# A minibinder on the helical face of a HEAT repeat protein

The surface in question was a row of helices and their connecting loops, where leucine, methionine and aromatic side chains lay among many glutamates. It belonged to a HEAT repeat domain-containing protein from Paenibacillaceae, and its partner was a minibinder of 64 residues. All the structures here were computed, and the binding effects estimated from them have not been tested in the laboratory.

The target sequence: MEIIRRLEDYICDSKIEDAISLVRHIGETKDESCLEVLLKHLTATDSNILRNEIALSLSDIGNNKAVDTLVEMLTHPKTKGSRGTLLYALEELNYIHHIATITDFIGDSSLEVSMEAFLLLEHVFDELSYEQKEKCKNILESKLKNNENEHIREALEMFE

The starting binder: MAQRFKQELVPALAKYIEEGAIDDFDDAVIEGLPHLTMSELREILKALYRKDYDLDDIPQEVEA

Here is the predicted structure of the unmutated complex.
Amino acid sequence: MEIIRRLEDYICDSKIEDAISLVRHIGETKDESCLEVLLKHLTATDSNILRNEIALSLSDIGNNKAVDTLVEMLTHPKTKGSRGTLLYALEELNYIHHIATITDFIGDSSLEVSMEAFLLLEHVFDELSYEQKEKCKNILESKLKNNENEHIREALEMFE
Amino acid sequence: MAQRFKQELVPALAKYIEEGAIDDFDDAVIEGLPHLTMSELREILKALYRKDYDLDDIPQEVEA
């Protein structure tokens, strides 16, 4: 497909701004034919700004196939310092199976990361199983022992 | 808790907008941020994520 070829060419030639513009267009048009190429480059790029634009485009497309890859990148060492957009991208997707991983970001040194993780937990809280609630509670209790943090304390209040 | 996040988010957004993320933002928009709901502030954050490729994570302040 011509759009996929253009995107691959821009990335291959390190034309990151052109790649970002094309990825944004793909998201605006909700072009599901680009889902696999977006997922490929979500994981492959070392560019934080390109990865974040891909995450936003995947969110706009709204296909839950993106969830596992977004969460994988959320925990990947190369995304450290640039994870707020990855969490934000999950808001409109079905992330509930990853809630324990997301909960572990509450109290993060990044305001955006901690806030988004908190809001994602809050949004699905009443839908969580007993086992999911217990796992999230244990994560937060463990984190609080290691770090005094108001966001962690606020999150634990949900479980009272 | 939404109140706590609003208190943290408003000054962070104001600083981000002032530091040149958007040339055309007027001071009235920045001065209006404290009057917005958390939902409205999150819509502004969503718009900034889509308009500014260089939006880095905003650090939480480390308590002394």

In each round, substitutions were made in the template, meaning the best binder up to that point. The first template was the starting design, which could not be placed on the target with any confidence.

## The ends of the binder and its helical faces

Round 1 combined L9I, D57N and P59A, and was predicted to impair binding. These substitutions reshaped a hydrophobic side chain in the binder's first helix and took a charge and a proline out of its tail. Neither design had a reliable position on the target, so contacts could not explain the difference.

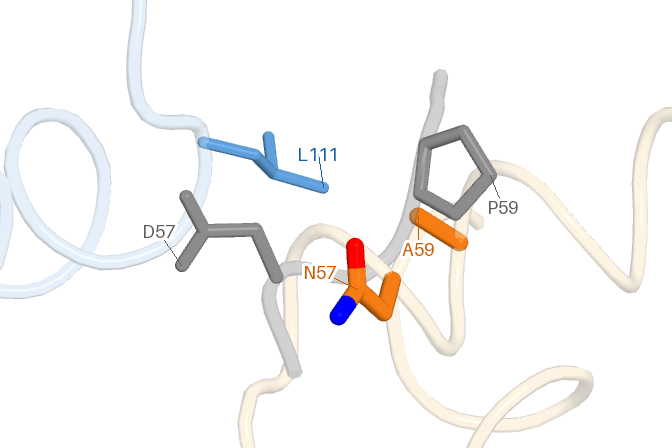
D57N and P59A near target L111, with the old binder laid onto the new pose, old side chains in gray, new ones in orange and target residues in blue. The close-ups each come from a single predicted structure, whose polar contacts are dashed; the text counts only contacts that most of the models share.

In round 2, M1Y and I58H together were expected to hurt. The binder's first residue became aromatic, and a hydrophobic tail residue became more polar. Its placement was again uncertain both before and after, which left the cause open, and the starting design remained the template.

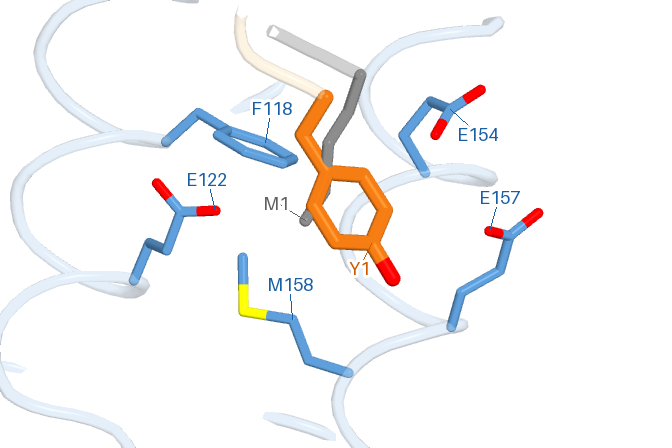
M1Y, shown with target F118, E122, E154, E157 and M158.

Round 3 brought K46I, E63D and A64S, which were predicted to improve binding. The binder now had a defined position, with I46 in its third helix resting against target L56 and Y88. Its D63 and S64 made no lasting contact. Isoleucine plausibly suited that hydrophobic patch better than a charged lysine, though K46I was never tried alone. All three substitutions passed into the template.

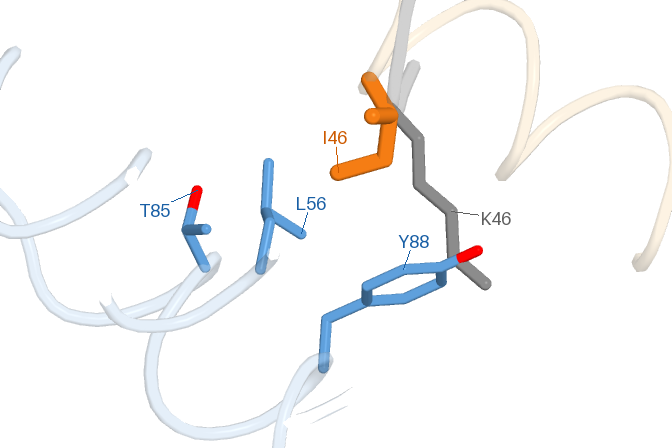
K46I with target L56, T85 and Y88, the old binder superimposed on the new pose.

For round 4, M38Q and L45F, the prediction was severely impaired binding. In the template's third helix, M38 had leaned on target M115, and L45 on target E112. The variant had no dependable placement. Glutamine may have been too polar a neighbor for methionine, or phenylalanine too bulky for the space that leucine had filled.

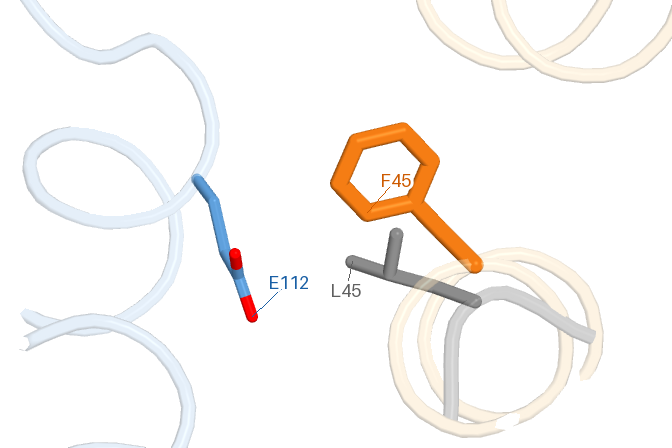
L45F beside target E112, with the variant laid onto the template's pose.

## The first helix and the tail

Round 5 introduced F5Y, D57N and Q60E, a set expected to hurt badly. Binder F5 had nestled among target M115, F118, L119 and H151. In the tail, D57 had hydrogen-bonded to the backbone of target G81 and R83, and Q60 to that of target D108 and S109. Afterward the binder's position was uncertain. A new negative charge near target D108 was one possible cause, but the three effects could not be separated.

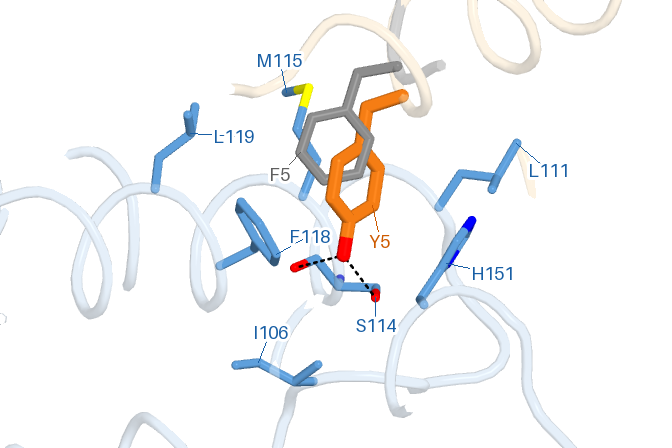
F5Y among target L111, S114, M115, F118, L119 and H151.

A2S, on its own in round 6, was predicted to leave binding essentially unchanged. Neither alanine nor serine kept up a contact with the target, so the extra hydroxyl apparently had little to act on. The template kept its alanine.

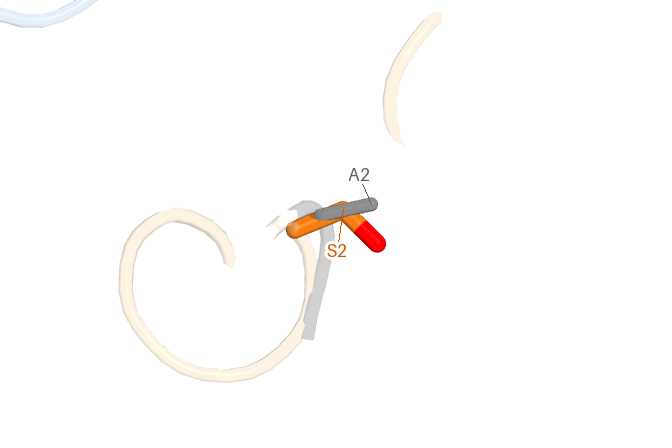
A2S, with no target residue near enough to be drawn.

In round 7, F5L, E43P and P59I were predicted to impair binding sharply. Binder E43 had only grazed target Y88, and binder P59 had brushed target S109, S110 and L111, whereas the ring of binder F5 had been well surrounded. No convincing arrangement emerged for the variant. Losing the ring may have mattered, as may putting proline, which lacks a backbone hydrogen bond donor, inside the third helix.

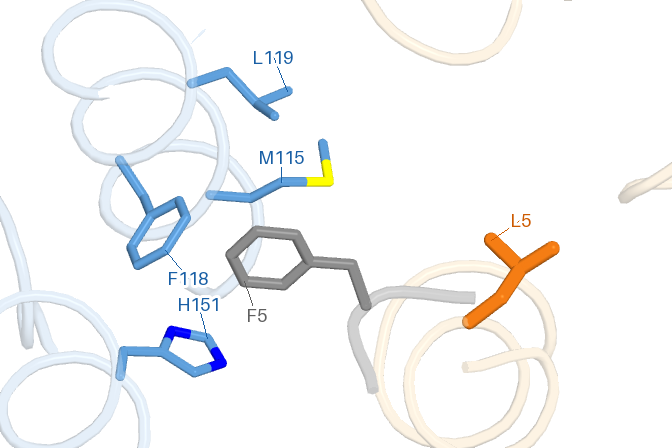
F5L with target M115, F118, L119 and H151, the variant overlaid on the template's pose.

Round 8 made the single substitution E8D, and it was expected to hurt. Binder E8 had lain against target L111 and hydrogen-bonded to target H151, while the aspartate variant could not be placed reliably. Notice that the charge stayed the same. The likely difference was reach, since aspartate is one methylene shorter.

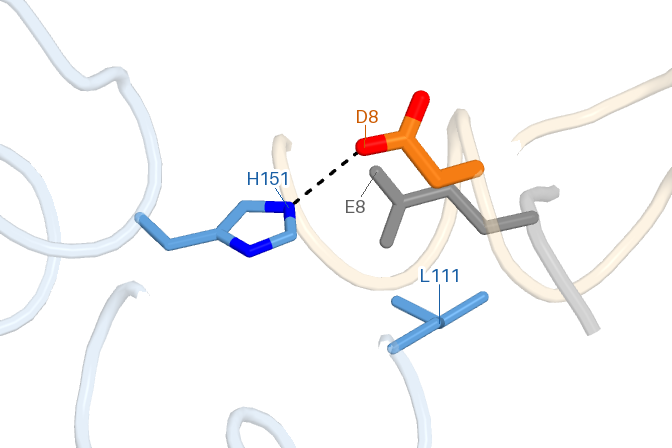
E8D beside target L111 and H151.

The pairing of M1I and E8P in round 9 was predicted to impair binding greatly. Binder M1 had rested on target F118, H151 and E154, close to where binder E8 met the target. The variant lost its defined position. Proline could not replace the glutamate's hydrogen bond and may have distorted the first helix, although the branched isoleucine could also have contributed.

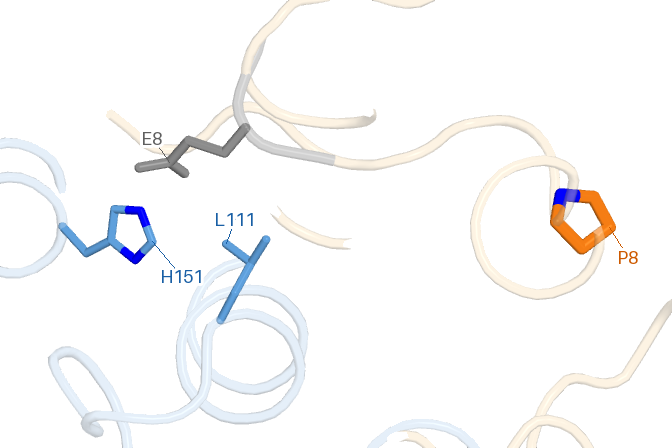
E8P with target L111 and H151, the variant set onto the template's pose.

Round 10, with E8L, R50M and D56E, was expected to hurt severely. Binder R50 had formed a salt bridge with target E53 and touched target R24 and L56, while binder D56 had only skimmed target G81. The new complex was too uncertain to read. Leucine and methionine could not supply the hydrogen bond to target H151 or that salt bridge, and either loss might have been responsible.

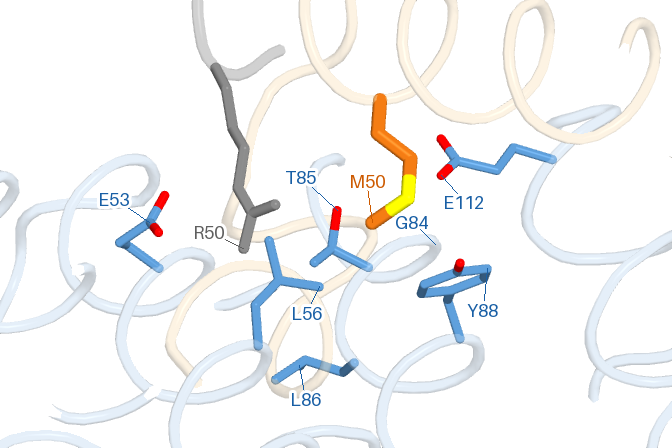
R50M with target E53, L56, T85 and Y88, the variant laid onto the template's pose.

## Around target F118 and the acidic edges

In round 11, F5Y and E61Y were predicted to improve binding. The binder shifted, and its Y5 kept the phenylalanine's contacts with target M115, F118 and H151 while exchanging target L119 for L111 and S114. The tyrosine also hydrogen-bonded to both the side chain and the backbone of target S114. Binder position 61 had no persistent contact before or after.

That pointed to the hydroxyl of binder Y5 as the likelier contributor, without isolating it. Recall that F5Y had also appeared in round 5, where its companions may have outweighed any benefit. Both F5Y and E61Y joined the template.

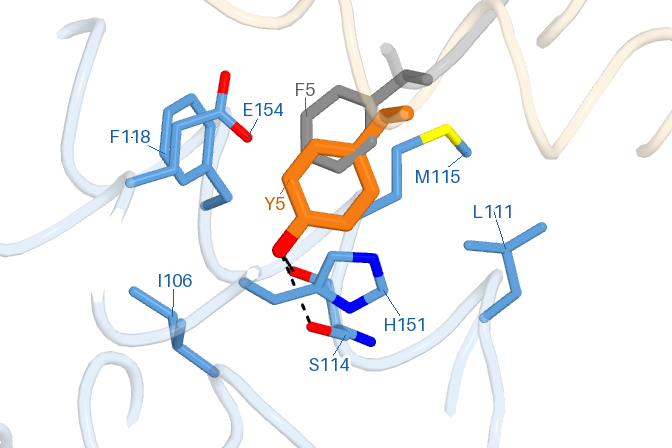
F5Y surrounded by target I106, L111, S114, M115, F118, H151 and E154.

Round 12 paired A2S with Q60E, and the pair was expected to hurt a great deal. In the shifted template, binder A2 lightly touched target F118, L119, E122 and E154, whereas serine held no regular contact. Neither glutamine nor glutamate at binder position 60 engaged the target consistently. Such small contact changes did not explain so large a loss.

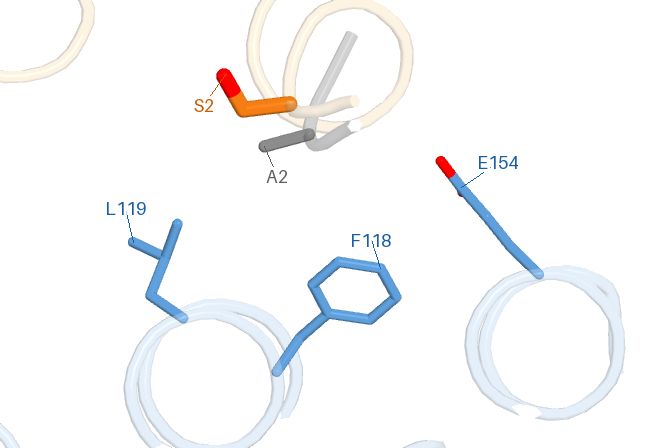
A2S near target F118, L119 and E154.

With R4Y, E43D and R50N, round 13 was predicted to impair binding heavily. Binder R4 had lain along target E150 and H151, forming a salt bridge with the glutamate. Binder E43 had hydrogen-bonded to target Y88, and binder R50 had paired with target E53. The variant had no trustworthy placement. Removing both arginines probably suited this acidic surface poorly, and the shorter aspartate may have added to the cost.

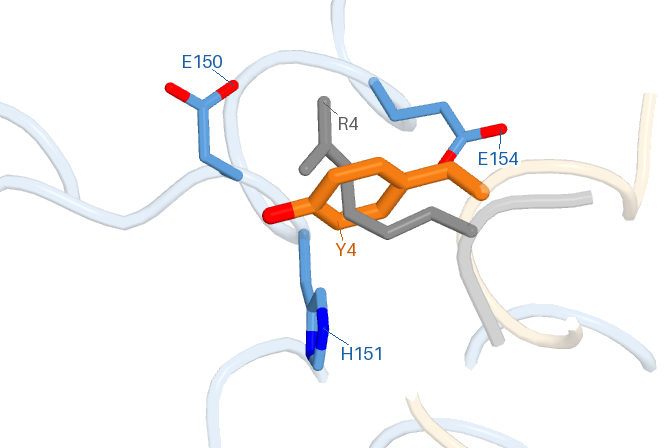
R4Y with target E150, H151 and E154.

Y5F, L9F and A21D came together in round 14 and were expected to hurt badly. The return to phenylalanine removed the hydroxyl that could bond to target S114. Binder L9, which had sat against target M115, became bulkier, while binder A21 had held no contact to lose. The variant's position was uncertain, and the first-helix substitutions seemed the more likely causes.

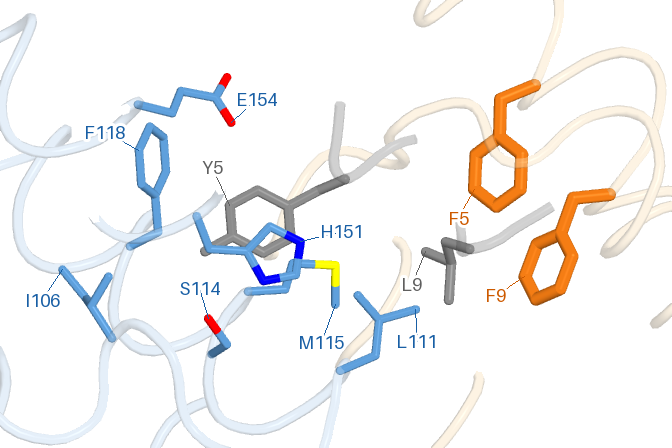
Y5F and L9F with target L111, S114, M115, F118 and H151, the variant overlaid on the template's pose.

Round 15 consisted of M1K alone, which was predicted to impair binding severely. Binder M1 had been tucked against target F118, E157 and M158, and with lysine there the binder had no clear position. Nearby glutamates might seem to invite a positive charge, but the hydrophobic contact with phenylalanine and methionine apparently counted for more.

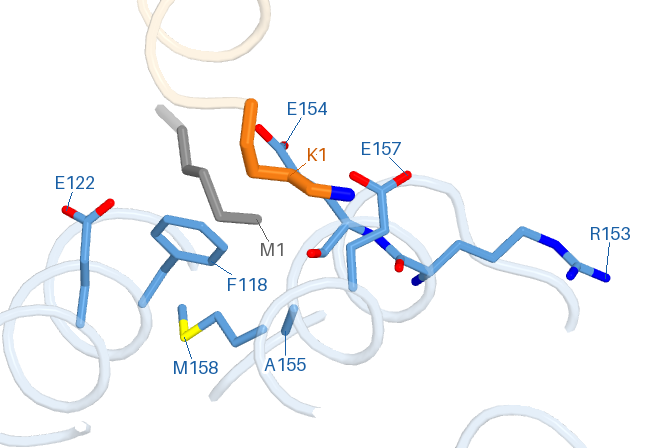
M1K with target F118, E122, E154, E157 and M158, the variant superimposed on the template's pose.

In round 16, A2S was made by itself and was expected to hurt greatly. The alanine's glancing contacts around target F118 and L119 gave way to an uncertain placement. Why had the same substitution been neutral in round 6? The shift in round 11 had brought binder position 2 up to the target, perhaps leaving less room for a polar hydroxyl. This also suggested that A2S could have accounted for round 12.

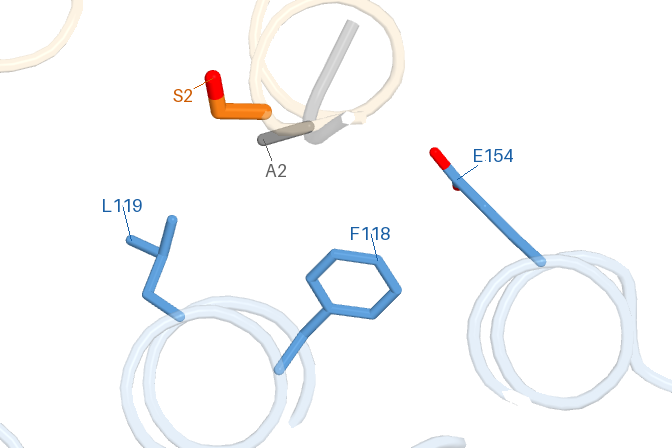
A2S, drawn with target F118, L119 and E154.

For R4L and L9F, in round 17, the prediction was strongly impaired binding. Leucine could not keep the arginine's salt bridge with target E150, and phenylalanine enlarged the side chain that had met target M115. The binder could no longer be positioned reliably. Both variants carrying L9F fared poorly, but each had other substitutions that might explain it.

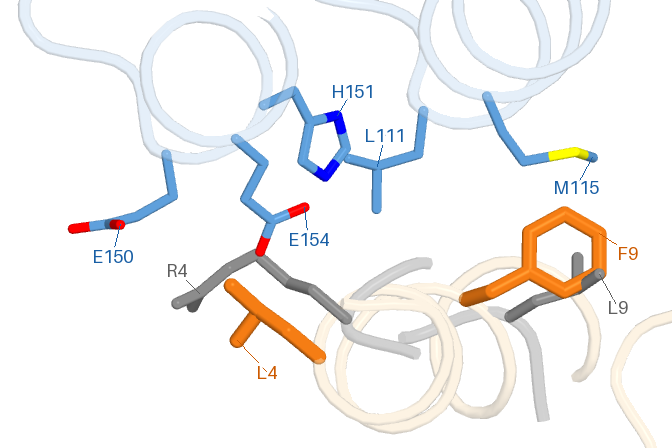
R4L and L9F with target L111, M115, E150, H151 and E154.

## The end of the third helix

Round 18 introduced R50W and K51W, which were expected to hurt severely. Binder R50 had paired with target E53 despite lying near the positive charge of target R24, and binder K51 had made no sustained contact. The variant lacked a credible placement. Any relief from repulsion was presumably outweighed by the lost salt bridge, the reduced positive charge or the bulk of the tryptophans.

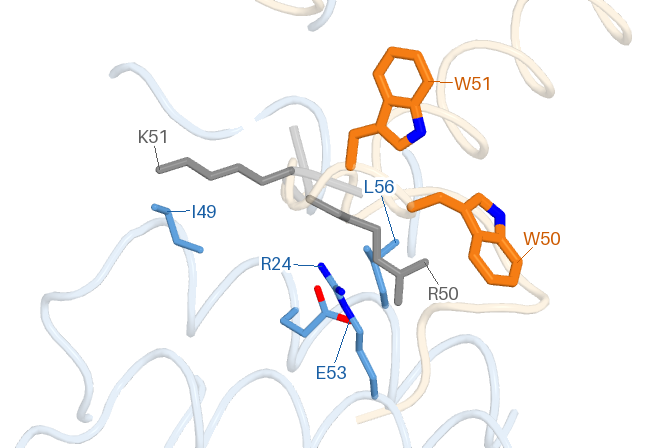
R50W and K51W with target R24, I49, E53 and L56, the variant laid onto the template's pose.

Round 19 introduced Y49R, which was predicted to improve binding greatly. The tyrosine had only brushed target T85, whereas arginine hydrogen-bonded to it and formed a salt bridge with target E112. Binder D57 also gained contact with target G81 and hydrogen bonds to the backbone of target G81 and S82. Since binder D57 lay near target E112, the new positive charge may have eased their repulsion and helped the tail settle. As the only substitution, Y49R could take the credit, and it was kept.

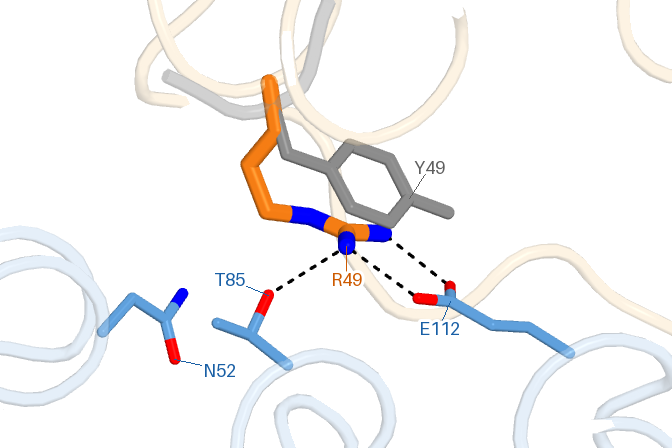
Y49R with target N52, T85 and E112.

## The whole interface

The design from round 19 was the best overall. It carried F5Y, K46I, Y49R, E61Y, E63D and A64S, had a confidently modelled interface, and was predicted to bind far better than the starting design.

Its sequence: MAQRYKQELVPALAKYIEEGAIDDFDDAVIEGLPHLTMSELREILIALRRKDYDLDDIPQYVDS

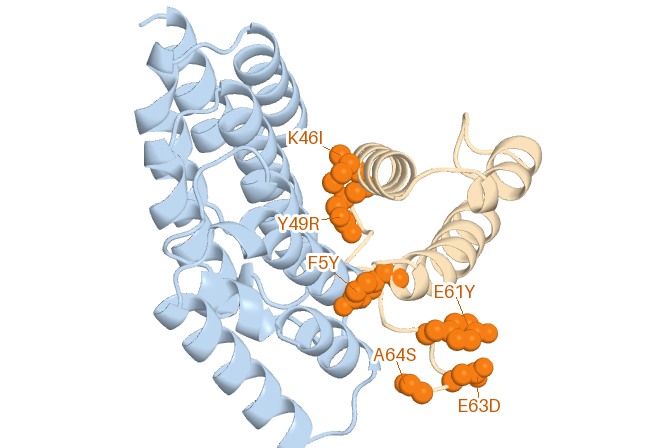
The final complex, with the target in pale blue, the binder in pale orange and side chains that differ from the start as orange spheres.

So what did this target want? Around target L111, M115 and F118, the predictions favored hydrophobic side chains: methionine at binder positions 1 and 38, leucine at 9, and at 5 a tyrosine able to hydrogen-bond to target S114. Binder position 8 did best with a glutamate long enough to reach target H151, and position 2 with alanine once it lay against the surface. In the binder's third helix, L45 covered target E112 and I46 covered target Y88.

For the surrounding glutamates, the predictions favored arginine. Binder R4 paired with target E150, binder R49 with target E112, and binder R50 with target E53, though only position 49 was tested alone. Binder R42, never varied, bridged to target E91 and E116. In the tail, binder D57, I58 and Q60 completed the interface, largely through hydrogen bonds to the target's backbone.

The predictions argued most directly against lysine at binder position 1, aspartate at 8, and serine at 2 where it met the target. With less certainty, because these substitutions came in groups, they also argued against prolines within the helices, bulky rings in place of the contacting leucines, and the removal of arginines that had acidic partners.